# Minibinder substitutions at a loop-rich site on histidinol-phosphatase

A tryptophan sits on a loop of the target, a histidinol-phosphatase from Bacillota, with phenylalanine, valine and isoleucine close by in the sequence. Further loops and short helical stretches, rich in tyrosine, complete the site. The binder is a 94-residue minibinder. Nothing here has been measured in a binding experiment: all structures and outcomes are computed predictions.

Target sequence: MKQTNFHTHTWRCNHANGSDEEYVLEAIENDFEILGFADHCCWKYDSGFVPWIRMKEQEFPHYKSSIMNLKKKYAKDINIRLGMEAEYFPDKMDWMLDFCIDEDIDYLIFGNHYYQSDETGIYYGSVEPEYVQSYFDSCIEGMKTGMYAYLAHPELIMRNKYLGWNETVEIGFHRICQTAKELDMPLEYNVLGMMYNERYKVDAYPNSRFWKIASQYKNKAIIGMDSHQPFDLNKTNYMKALDNLSKYNVEIIDDIKRVDYLAIKAKKALNNLEF

Starting binder: MNEISLSFRRGEPVFRLKIADLEVEKKIDREEFDRLDIYDLAFLLQNFLLREVPGILPTVRKDGEDLYFIVSYKDAEIEIPLTKDGSVTVRSSS

The predicted pose of the binder on its target:
Amino acid sequence: MKQTNFHTHTWRCNHANGSDEEYVLEAIENDFEILGFADHCCWKYDSGFVPWIRMKEQEFPHYKSSIMNLKKKYAKDINIRLGMEAEYFPDKMDWMLDFCIDEDIDYLIFGNHYYQSDETGIYYGSVEPEYVQSYFDSCIEGMKTGMYAYLAHPELIMRNKYLGWNETVEIGFHRICQTAKELDMPLEYNVLGMMYNERYKVDAYPNSRFWKIASQYKNKAIIGMDSHQPFDLNKTNYMKALDNLSKYNVEIIDDIKRVDYLAIKAKKALNNLEF
Amino acid sequence: MNEISLSFRRGEPVFRLKIADLEVEKKIDREEFDRLDIYDLAFLLQNFLLREVPGILPTVRKDGEDLYFIVSYKDAEIEIPLTKDGSVTVRSSS
């Protein structure tokens, strides 16, 4: 099992600190063989909305050039990948597909944070129960696009103070695990969330009941550090997460394939022509 | 007159905004408020406004460790420094 991480934030999201290079140096010091950057993606907004917890579209060129330079600089020490953490925003996915093609993005990870758009202000980690079904529906719809290398923190909805474990939640997680199995889509065991669970004595994400369900489907699982400071890239927390995850009947993986966004676009064009 | 405040009324945190022709208020659960860091508080307030007011544009400006909550609505804009350590009110002439 290689020690790897594909879920690393940067200062551009305004709630992470440290330089891009500090993350690389920390990953090397802590024996990571692969480091993927996946900051909160930029989106294109027509509304004048100015995001503050994600990189802005005009910050992306610096993000890409910085990471590609580090990839060259540290090529003998660590394998660096260029990605983003992206939501499923139905009305913006065509733009995102073209963006990933144009910018030669290696992968997206699926962070299902918001109902339809962050412009709605409806954050799944703290919404009323009426949005719970929408969370599961959008996880399923997003996974089926093929645009994501894996589903990050699938249990995000469990951070919701309005929500306990009930039948709707259990059915929803069965749907996620079933769909992920059918699509061969990995599910993330989230290290930052593991630390949150320990600090606040909760079972939010990673959620023990969710991983028991994932065991029934024998899903693929991947550890994501979700690093927001260089120190979050530490071997001790990675090994703890691996030990915890190893107790479940899941297939633990340590690498992802580059996503072929051109193939996705070609497949969408063919589907339109089949009529 | 435009006004934005985060204050405590009988120990309860209350956010108020008066901007252009809009007036809104949000009471924040005290237990929730005590658990939020300043970024979470800004996030909660941004999401509240986005949900309640079509066309409102709340954002945050970071200056070192200081956060400023900025709200634009119609032709007006108002800014408040965010803190959890006491009440703050900002007023501006329209």
């Amino acid at each position: 099992m290689k020690q790897t991480n594909f879920h690393t934030h940067t200062w551009r999201c305004n709630h992470a600190n440290g330089s891009d290079e500090e993350y690389v140096l920390e990953a090397i010091e802590n024996d990571f063989e692969i480091l993927g950057f996946a900051d909160h993606c930029c989106w294109k907004y027509d509304s004048g909305f100015v995001p503050w917890i994600r990189m802005k579209e005009q910050e992306f060129p610096h993000y890409k050039s910085s990471i590609m330079n580090l990839k060259k600089k540290y090529a003998k020490d660590i394998n660096i990948r260029l990605g983003m953490e992206a939501e499923y925003f139905p009305d913006k996915m065509d733009w995102m597909l073209d963006f990933c093609i144009d910018e030669d993005i290696d992968y997206l990870i699926f962070g299902n944070h918001y109902y339809q758009s962050d412009e709605t202000g409806i954050y799944y980690g703290s919404v009323e129960p009426e949005y719970v079904q929408s969370y599961f529906d959008s996880c399923i719809e997003g996974m089926k696009t093929g645009m994501y290398a894996y589903l990050a923190h699938p249990e995000l909805i469990m951070r919701n103070k309005y929500l306990g474990w009930n039948e709707t939640v259990e059915i929803g997680f069965h749907r996620i695990c079933q769909t992920a199995k059918e699509l061969d889509m990995p599910l993330e065991y989230n290290v930052l969330g593991m630390m949150y669970n320990e600090r606040y004595k909760v079972d939010a994400y990673p959620n023990s009941r969710f991983w028991k369900i994932a065991s029934q489907y024998k899903n693929k699982a991947i550890i994501g550090m979700d690093s927001h400071q260089p120190f979050d890239l530490n071997k001790t927390n990675y090994m703890k997460a691996l030990d915890n995850l190893s107790k479940y009947n899941v297939e633990i993986i340590d690498d992802i394939k580059r996503v072929d966004y051109l193939a996705i676009k070609a497949k969408k064009a063919l589907n339109n022509l089949e009529f | 007159m435009n006004e934005i405040s985060l204050s405590f009324r009988r120990g309860e945190p209350v956010f108020r905004l008066k901007i252009a022709d809009l007036e809104v208020e949000k009471k924040i659960d005290r237990e929730e408020f005590d658990r939020l860091d300043i970024y979470d508080l800004a996030f909660l307030l941004q999401n509240f406004l986005l949900r309640e007011v079509p066309g409102i544009l709340p954002t945050v400006r970071k200056d070192g460790e200081d956060l400023y909550f900025i709200v634009s609505y119609k032709d007006a804009e108002i800014e408040i420094p965010l803190t959890k350590d006491g009440s703050v009110t900002v007023r501006s002439s329209s």

In the starting model, the binder's second helix supplies most of the interface. Its Tyr39, Ala42 and Gln46 meet target Trp52, while Phe43, Asn47, Leu50 and Arg51 reach the target stretch from Tyr114 to Glu128. On the binder's fourth strand, Leu57, Thr59 and Val60 follow the target loop from Gly48 to Trp52. Each candidate is compared with the parent, the best design up to that point.

## 1. Arg35 to Met

Replacing binder Arg35 with Met is expected to leave affinity about the same. The arginine, on the first helix, only grazes target Tyr196 and Tyr200, and the methionine finds no lasting contact. Little is lost or gained, and the starting design remains the parent.

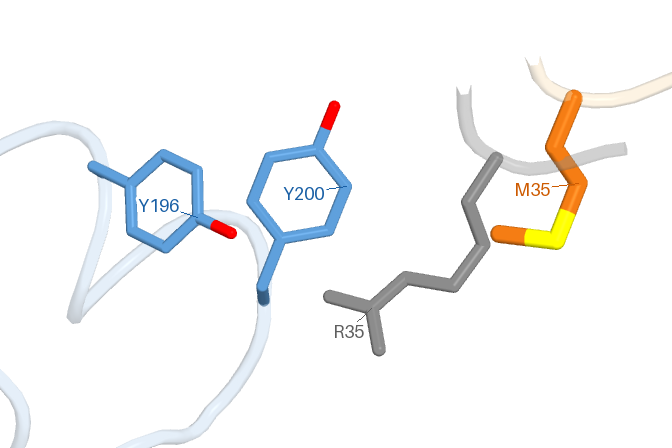
Binder Arg35 to Met beside target Tyr196 and Tyr200, with the old side chain in gray, the new one in orange and target residues in blue. Throughout, dashed lines are the polar contacts of just the one model drawn; the discussion ignores those that don't recur across predictions.

## 2. Phe43 to Met

Binder Phe43 to Met is expected to enhance affinity. From the second helix, the phenylalanine rests against target Ile53, Tyr114 and Tyr123. Methionine keeps Ile53, leaves the tyrosines in this model and reaches Trp52. A flexible nonpolar chain may fit beside the indole more easily than a rigid ring. This candidate becomes the parent.

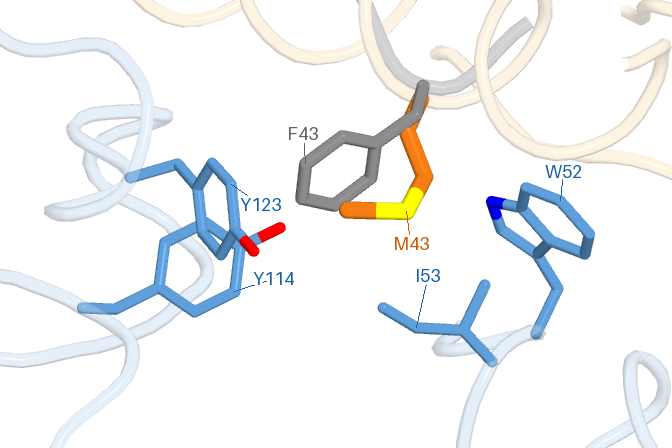
Binder Phe43 to Met among target Trp52, Ile53, Tyr114 and Tyr123.

## 3. Arg35 to Ser, Val60 to Arg

Together, binder Arg35 to Ser and Val60 to Arg are expected to reduce affinity sharply. In the parent, Arg35 lies against target Tyr200, near the like charge of Lys161, and Val60 touches Trp52. The candidate cannot be placed reliably on the target, so its contacts are unknown. A long, charged side chain may fit poorly in valine's place, but the two effects cannot be separated. Neither substitution is kept.

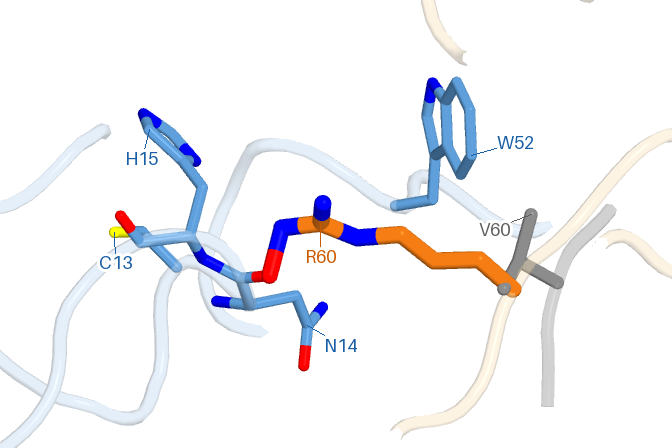
Binder Val60 to Arg, with target Cys13, Asn14, His15 and Trp52.

## 4. Leu50 to Met, Val60 to Leu

With binder Leu50 to Met and Val60 to Leu, a large reduction in affinity is expected. Met50 still touches target Phe49 but exchanges Gly121 for Glu119, and Leu60 stays on Trp52. Elsewhere, binder Tyr39 leaves Trp52, and Thr59 loses its hydrogen bond to the backbone of target Val50. Both substitutions preserve nonpolar character, so altered shape may be what disturbs the neighbors. The parent stands.

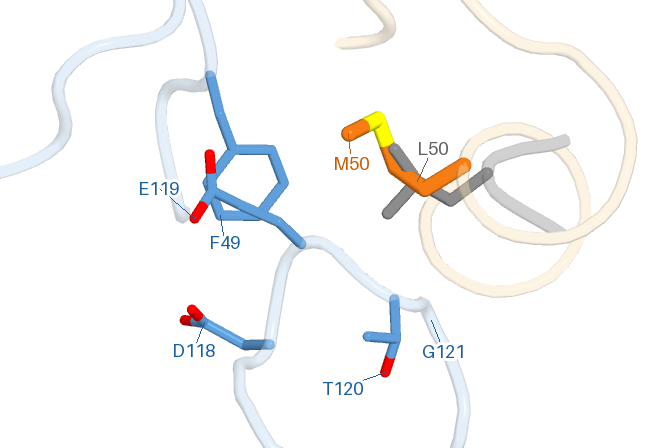
Binder Leu50 to Met near target Phe49 and the stretch from Asp118 to Gly121.

## 5. Arg35 to Met, Glu65 to Asp

Combining binder Arg35 to Met with Glu65 to Asp is expected to enhance affinity. Methionine retains the contact with target Tyr200 without placing a positive charge near Lys161. Binder position 65, in a loop, has no stable target contact in either form, and the salt bridge from binder Arg51 to target Glu128 disappears.

Relief of charge repulsion is plausible, but Met35 alone made no clear difference on the earlier parent, so the credit stays with the pair. Both substitutions enter the parent.

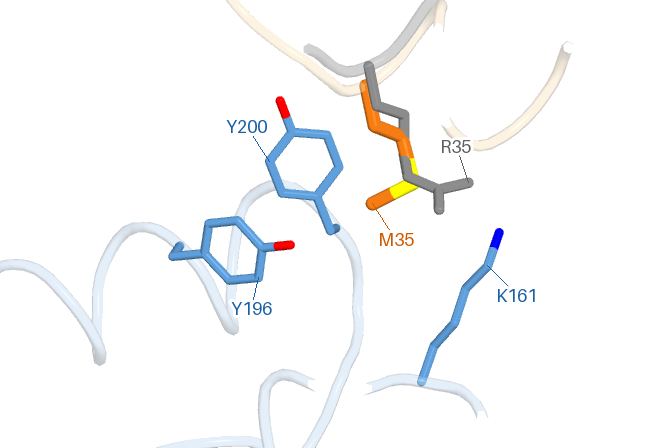
Binder Arg35 to Met, with target Lys161, Tyr196 and Tyr200.

## 6. Thr59 to Ser

Shortening binder Thr59 to Ser is expected to reduce affinity. Threonine hydrogen-bonds to the backbone of target Val50, whereas serine only brushes that residue. Binder Leu57 picks up target Phe49, but Met43 loses Ile53. On this parent, threonine's methyl group may help orient the hydroxyl and steady the surrounding fit. Thr59 stays.

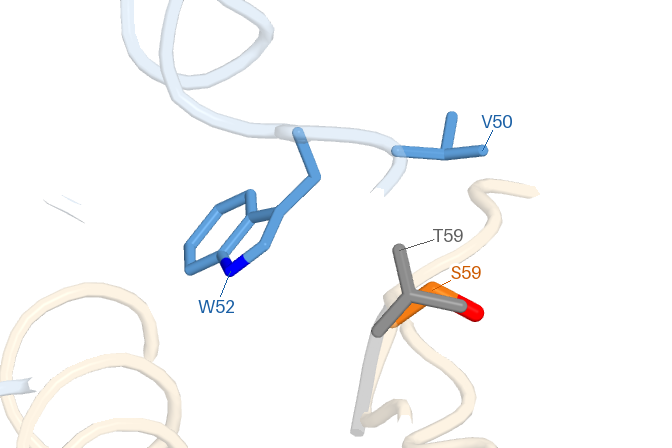
Binder Thr59 to Ser beside target Val50 and Trp52.

## 7. Leu50 to Ser

Binder Leu50 to Ser is expected to reduce affinity greatly. Leucine spans target Phe49 and Gly121, and serine reaches only the glycine. Binder Tyr39 also loses Trp52, and Asn47 loses its hydrogen bond and packing with target Tyr114. New contacts from binder Asp29 and Glu32 to target Tyr162 evidently do not compensate. Leucine's nonpolar bulk against Phe49 probably helps seat the helix, and the parent retains it.

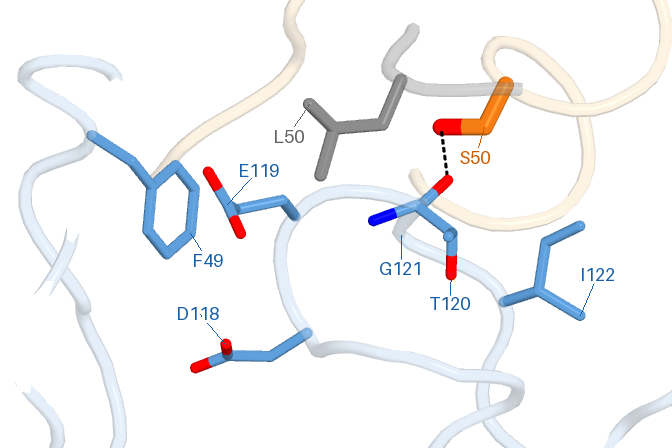
Binder Leu50 to Ser, with target Phe49 and the stretch from Asp118 to Ile122.

## 8. Asn47 to Ser, Val60 to Phe

The next candidate pairs binder Asn47 to Ser with Val60 to Phe, and its expected affinity is much reduced. Asparagine hydrogen-bonds to target Tyr114, while the shorter serine leaves that ring and bonds to the backbone of Gly121. Phe60 still touches Trp52. Binder Arg51 regains its salt bridge, but Leu57 loses target Gly48. Losing Tyr114, crowding at position 60, or both could be responsible. The parent is unchanged.

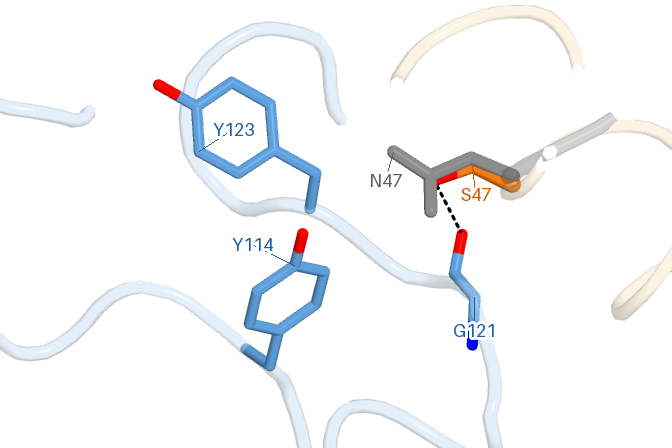
Binder Asn47 to Ser near target Tyr114, Gly121 and Tyr123.

## 9. Met43 to Lys, Leu57 to Ile

Reduced affinity is expected when binder Met43 goes to Lys and Leu57 to Ile. In this parent, methionine touches target Trp52, Ile53 and Tyr123, and lysine keeps only the tyrosine. Ile57 holds target Gly48 and adds Val50. Binder Thr59 also gains packing against Val50 and the Arg51 salt bridge returns, but Asn47 loses Tyr114. A charged tip likely suits the nonpolar patch poorly, although Lys43 is not tested alone. The pair is set aside.

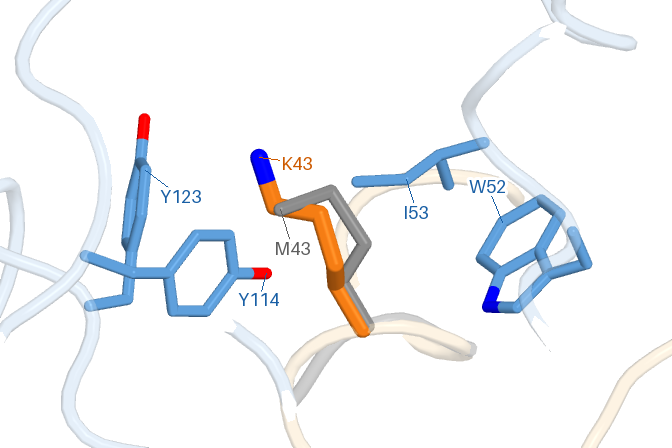
Binder Met43 to Lys among target Trp52, Ile53, Tyr114 and Tyr123.

## 10. Leu57 to Glu, Lys62 to Glu

Changing both binder Leu57 and Lys62 to Glu is expected to reduce affinity severely. In the parent, these strand residues touch target Gly48 and hydrogen-bond to the backbone of Asn14, respectively. The candidate has no dependable bound arrangement. Glutamate can neither supply leucine's nonpolar surface nor donate a hydrogen bond as lysine's side chain can, so either substitution could contribute. Neither is carried forward.

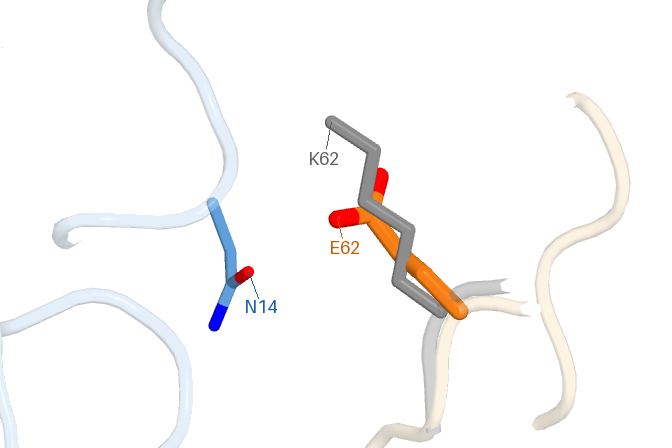
Binder Lys62 to Glu near target Asn14, with the candidate laid onto the parent's pose.

## 11. Glu32 to Gln

For binder Glu32 to Gln, no appreciable change in affinity is expected. Both side chains merely skim target Lys161 from the first helix, which suggests that this charge matters little. A hydrogen bond from binder Asp29 to target Tyr162 appears, as does the Arg51 salt bridge, without evident benefit. The parent keeps Glu32.

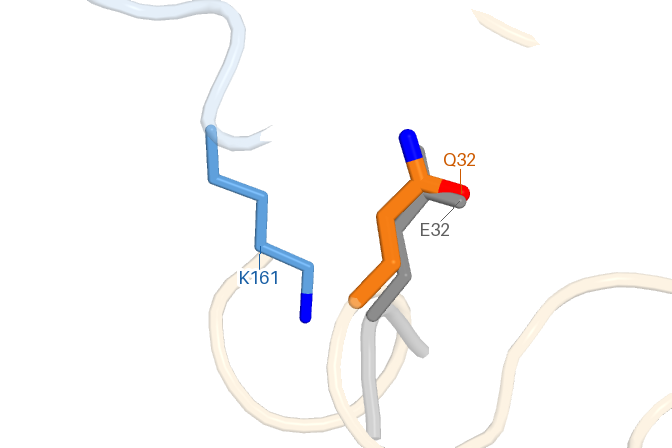
Binder Glu32 to Gln beside target Lys161.

## 12. Tyr39 to Leu, Met43 to Glu

Binder Tyr39 to Leu together with Met43 to Glu is expected to reduce affinity substantially. Leu39 keeps target His15 and Trp52 but loses Asn14. Glu43 forms a hydrogen bond to Tyr114 while giving up methionine's packing against Trp52, Ile53 and Tyr123. Binder Leu57 gains Phe49. As with lysine, a charge at position 43 accompanies lost nonpolar contact, though the smaller residue at 39 may share responsibility. The parent carries on.

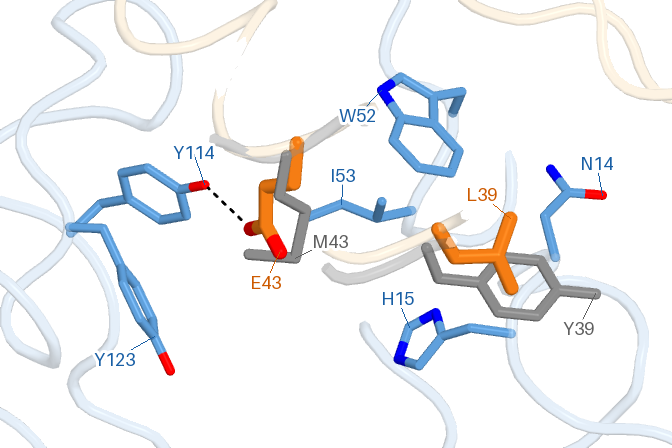
Binder Tyr39 to Leu and Met43 to Glu, with target Asn14, His15, Trp52, Ile53, Tyr114 and Tyr123.

## 13. Gln46 to Ser, Thr59 to Ser

Placing Ser at both binder Gln46 and Thr59 is expected to enhance affinity. Ser46 preserves the hydrogen bond to target Trp52 with a shorter side chain. Ser59 gives up the Val50 backbone bond and settles against Trp52. Binder Leu57 moves from target Gly48 to Val50, and Asp29 bonds to Tyr162, while Tyr39 loses Trp52 and Met43 loses Tyr123.

Ser59 alone was unfavorable on this same parent, so adding Ser46 reverses the outcome. The smaller pair may let the tryptophan loop nestle closer, though Ser46 by itself is untested. This candidate becomes the parent.

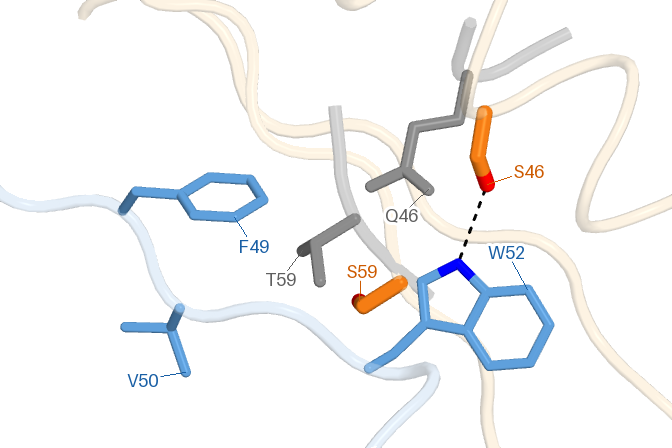
Binder Gln46 to Ser and Thr59 to Ser, with target Phe49, Val50 and Trp52.

## 14. Leu57 to Arg, Val60 to Phe

Binder Leu57 to Arg with Val60 to Phe is expected to reduce affinity by a wide margin. Leucine lies against target Phe49 and Val50, whereas arginine holds no persistent contact. Phe60 remains on Trp52, and binder Met43 and Ser46 gain packing against Tyr123 and Trp52, respectively. Lost nonpolar contact at 57 and excess bulk at 60 are both plausible causes. The parent is retained.

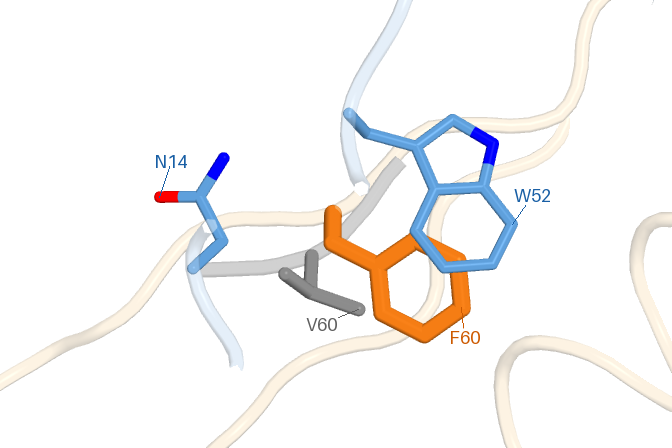
Binder Val60 to Phe beside target Asn14 and Trp52.

## The resulting design

Candidate 13 is the best overall, carrying Arg35 to Met, Phe43 to Met, Gln46 to Ser, Thr59 to Ser and Glu65 to Asp. Its interface is modelled with confidence, and it is expected to enhance affinity greatly over the starting design.

Final binder: MNEISLSFRRGEPVFRLKIADLEVEKKIDREEFDMLDIYDLAMLLSNFLLREVPGILPSVRKDGDDLYFIVSYKDAEIEIPLTKDGSVTVRSSS

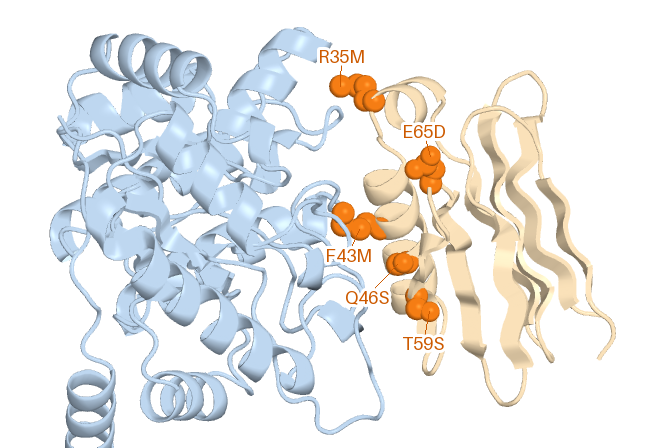
The whole final complex, with the target in pale blue, the binder in pale orange and side chains that differ from the start as orange spheres.

## What the target wants

The predictions favor a close, largely nonpolar fit around target Trp52, supplied by binder Ala42, Met43, Ser59 and Val60, with a hydrogen bond from Ser46. Position 43 does best with flexible, uncharged methionine, which also reaches His15 and Ile53. Serine at 59 is favored only alongside serine at 46.

Around this center, the models favor binder leucines at 50 and 57 against target Phe49, Tyr39 against Asn14 and His15, Asn47 bonding to Tyr114, and Lys62 left in place. At the rim, binder Met35 lies against target Tyr196 and Tyr200, Asp29 bonds to Tyr162, and Glu31 and Arg51 pair with Lys161 and Glu128. The Arg51 salt bridge comes and goes without tracking the outcome.

The predictions argue most directly against shrinking binder Leu50 to serine. They also disfavor a charge at binder position 43 or 57 and anything larger than valine at 60, although each of those is seen only alongside a second substitution.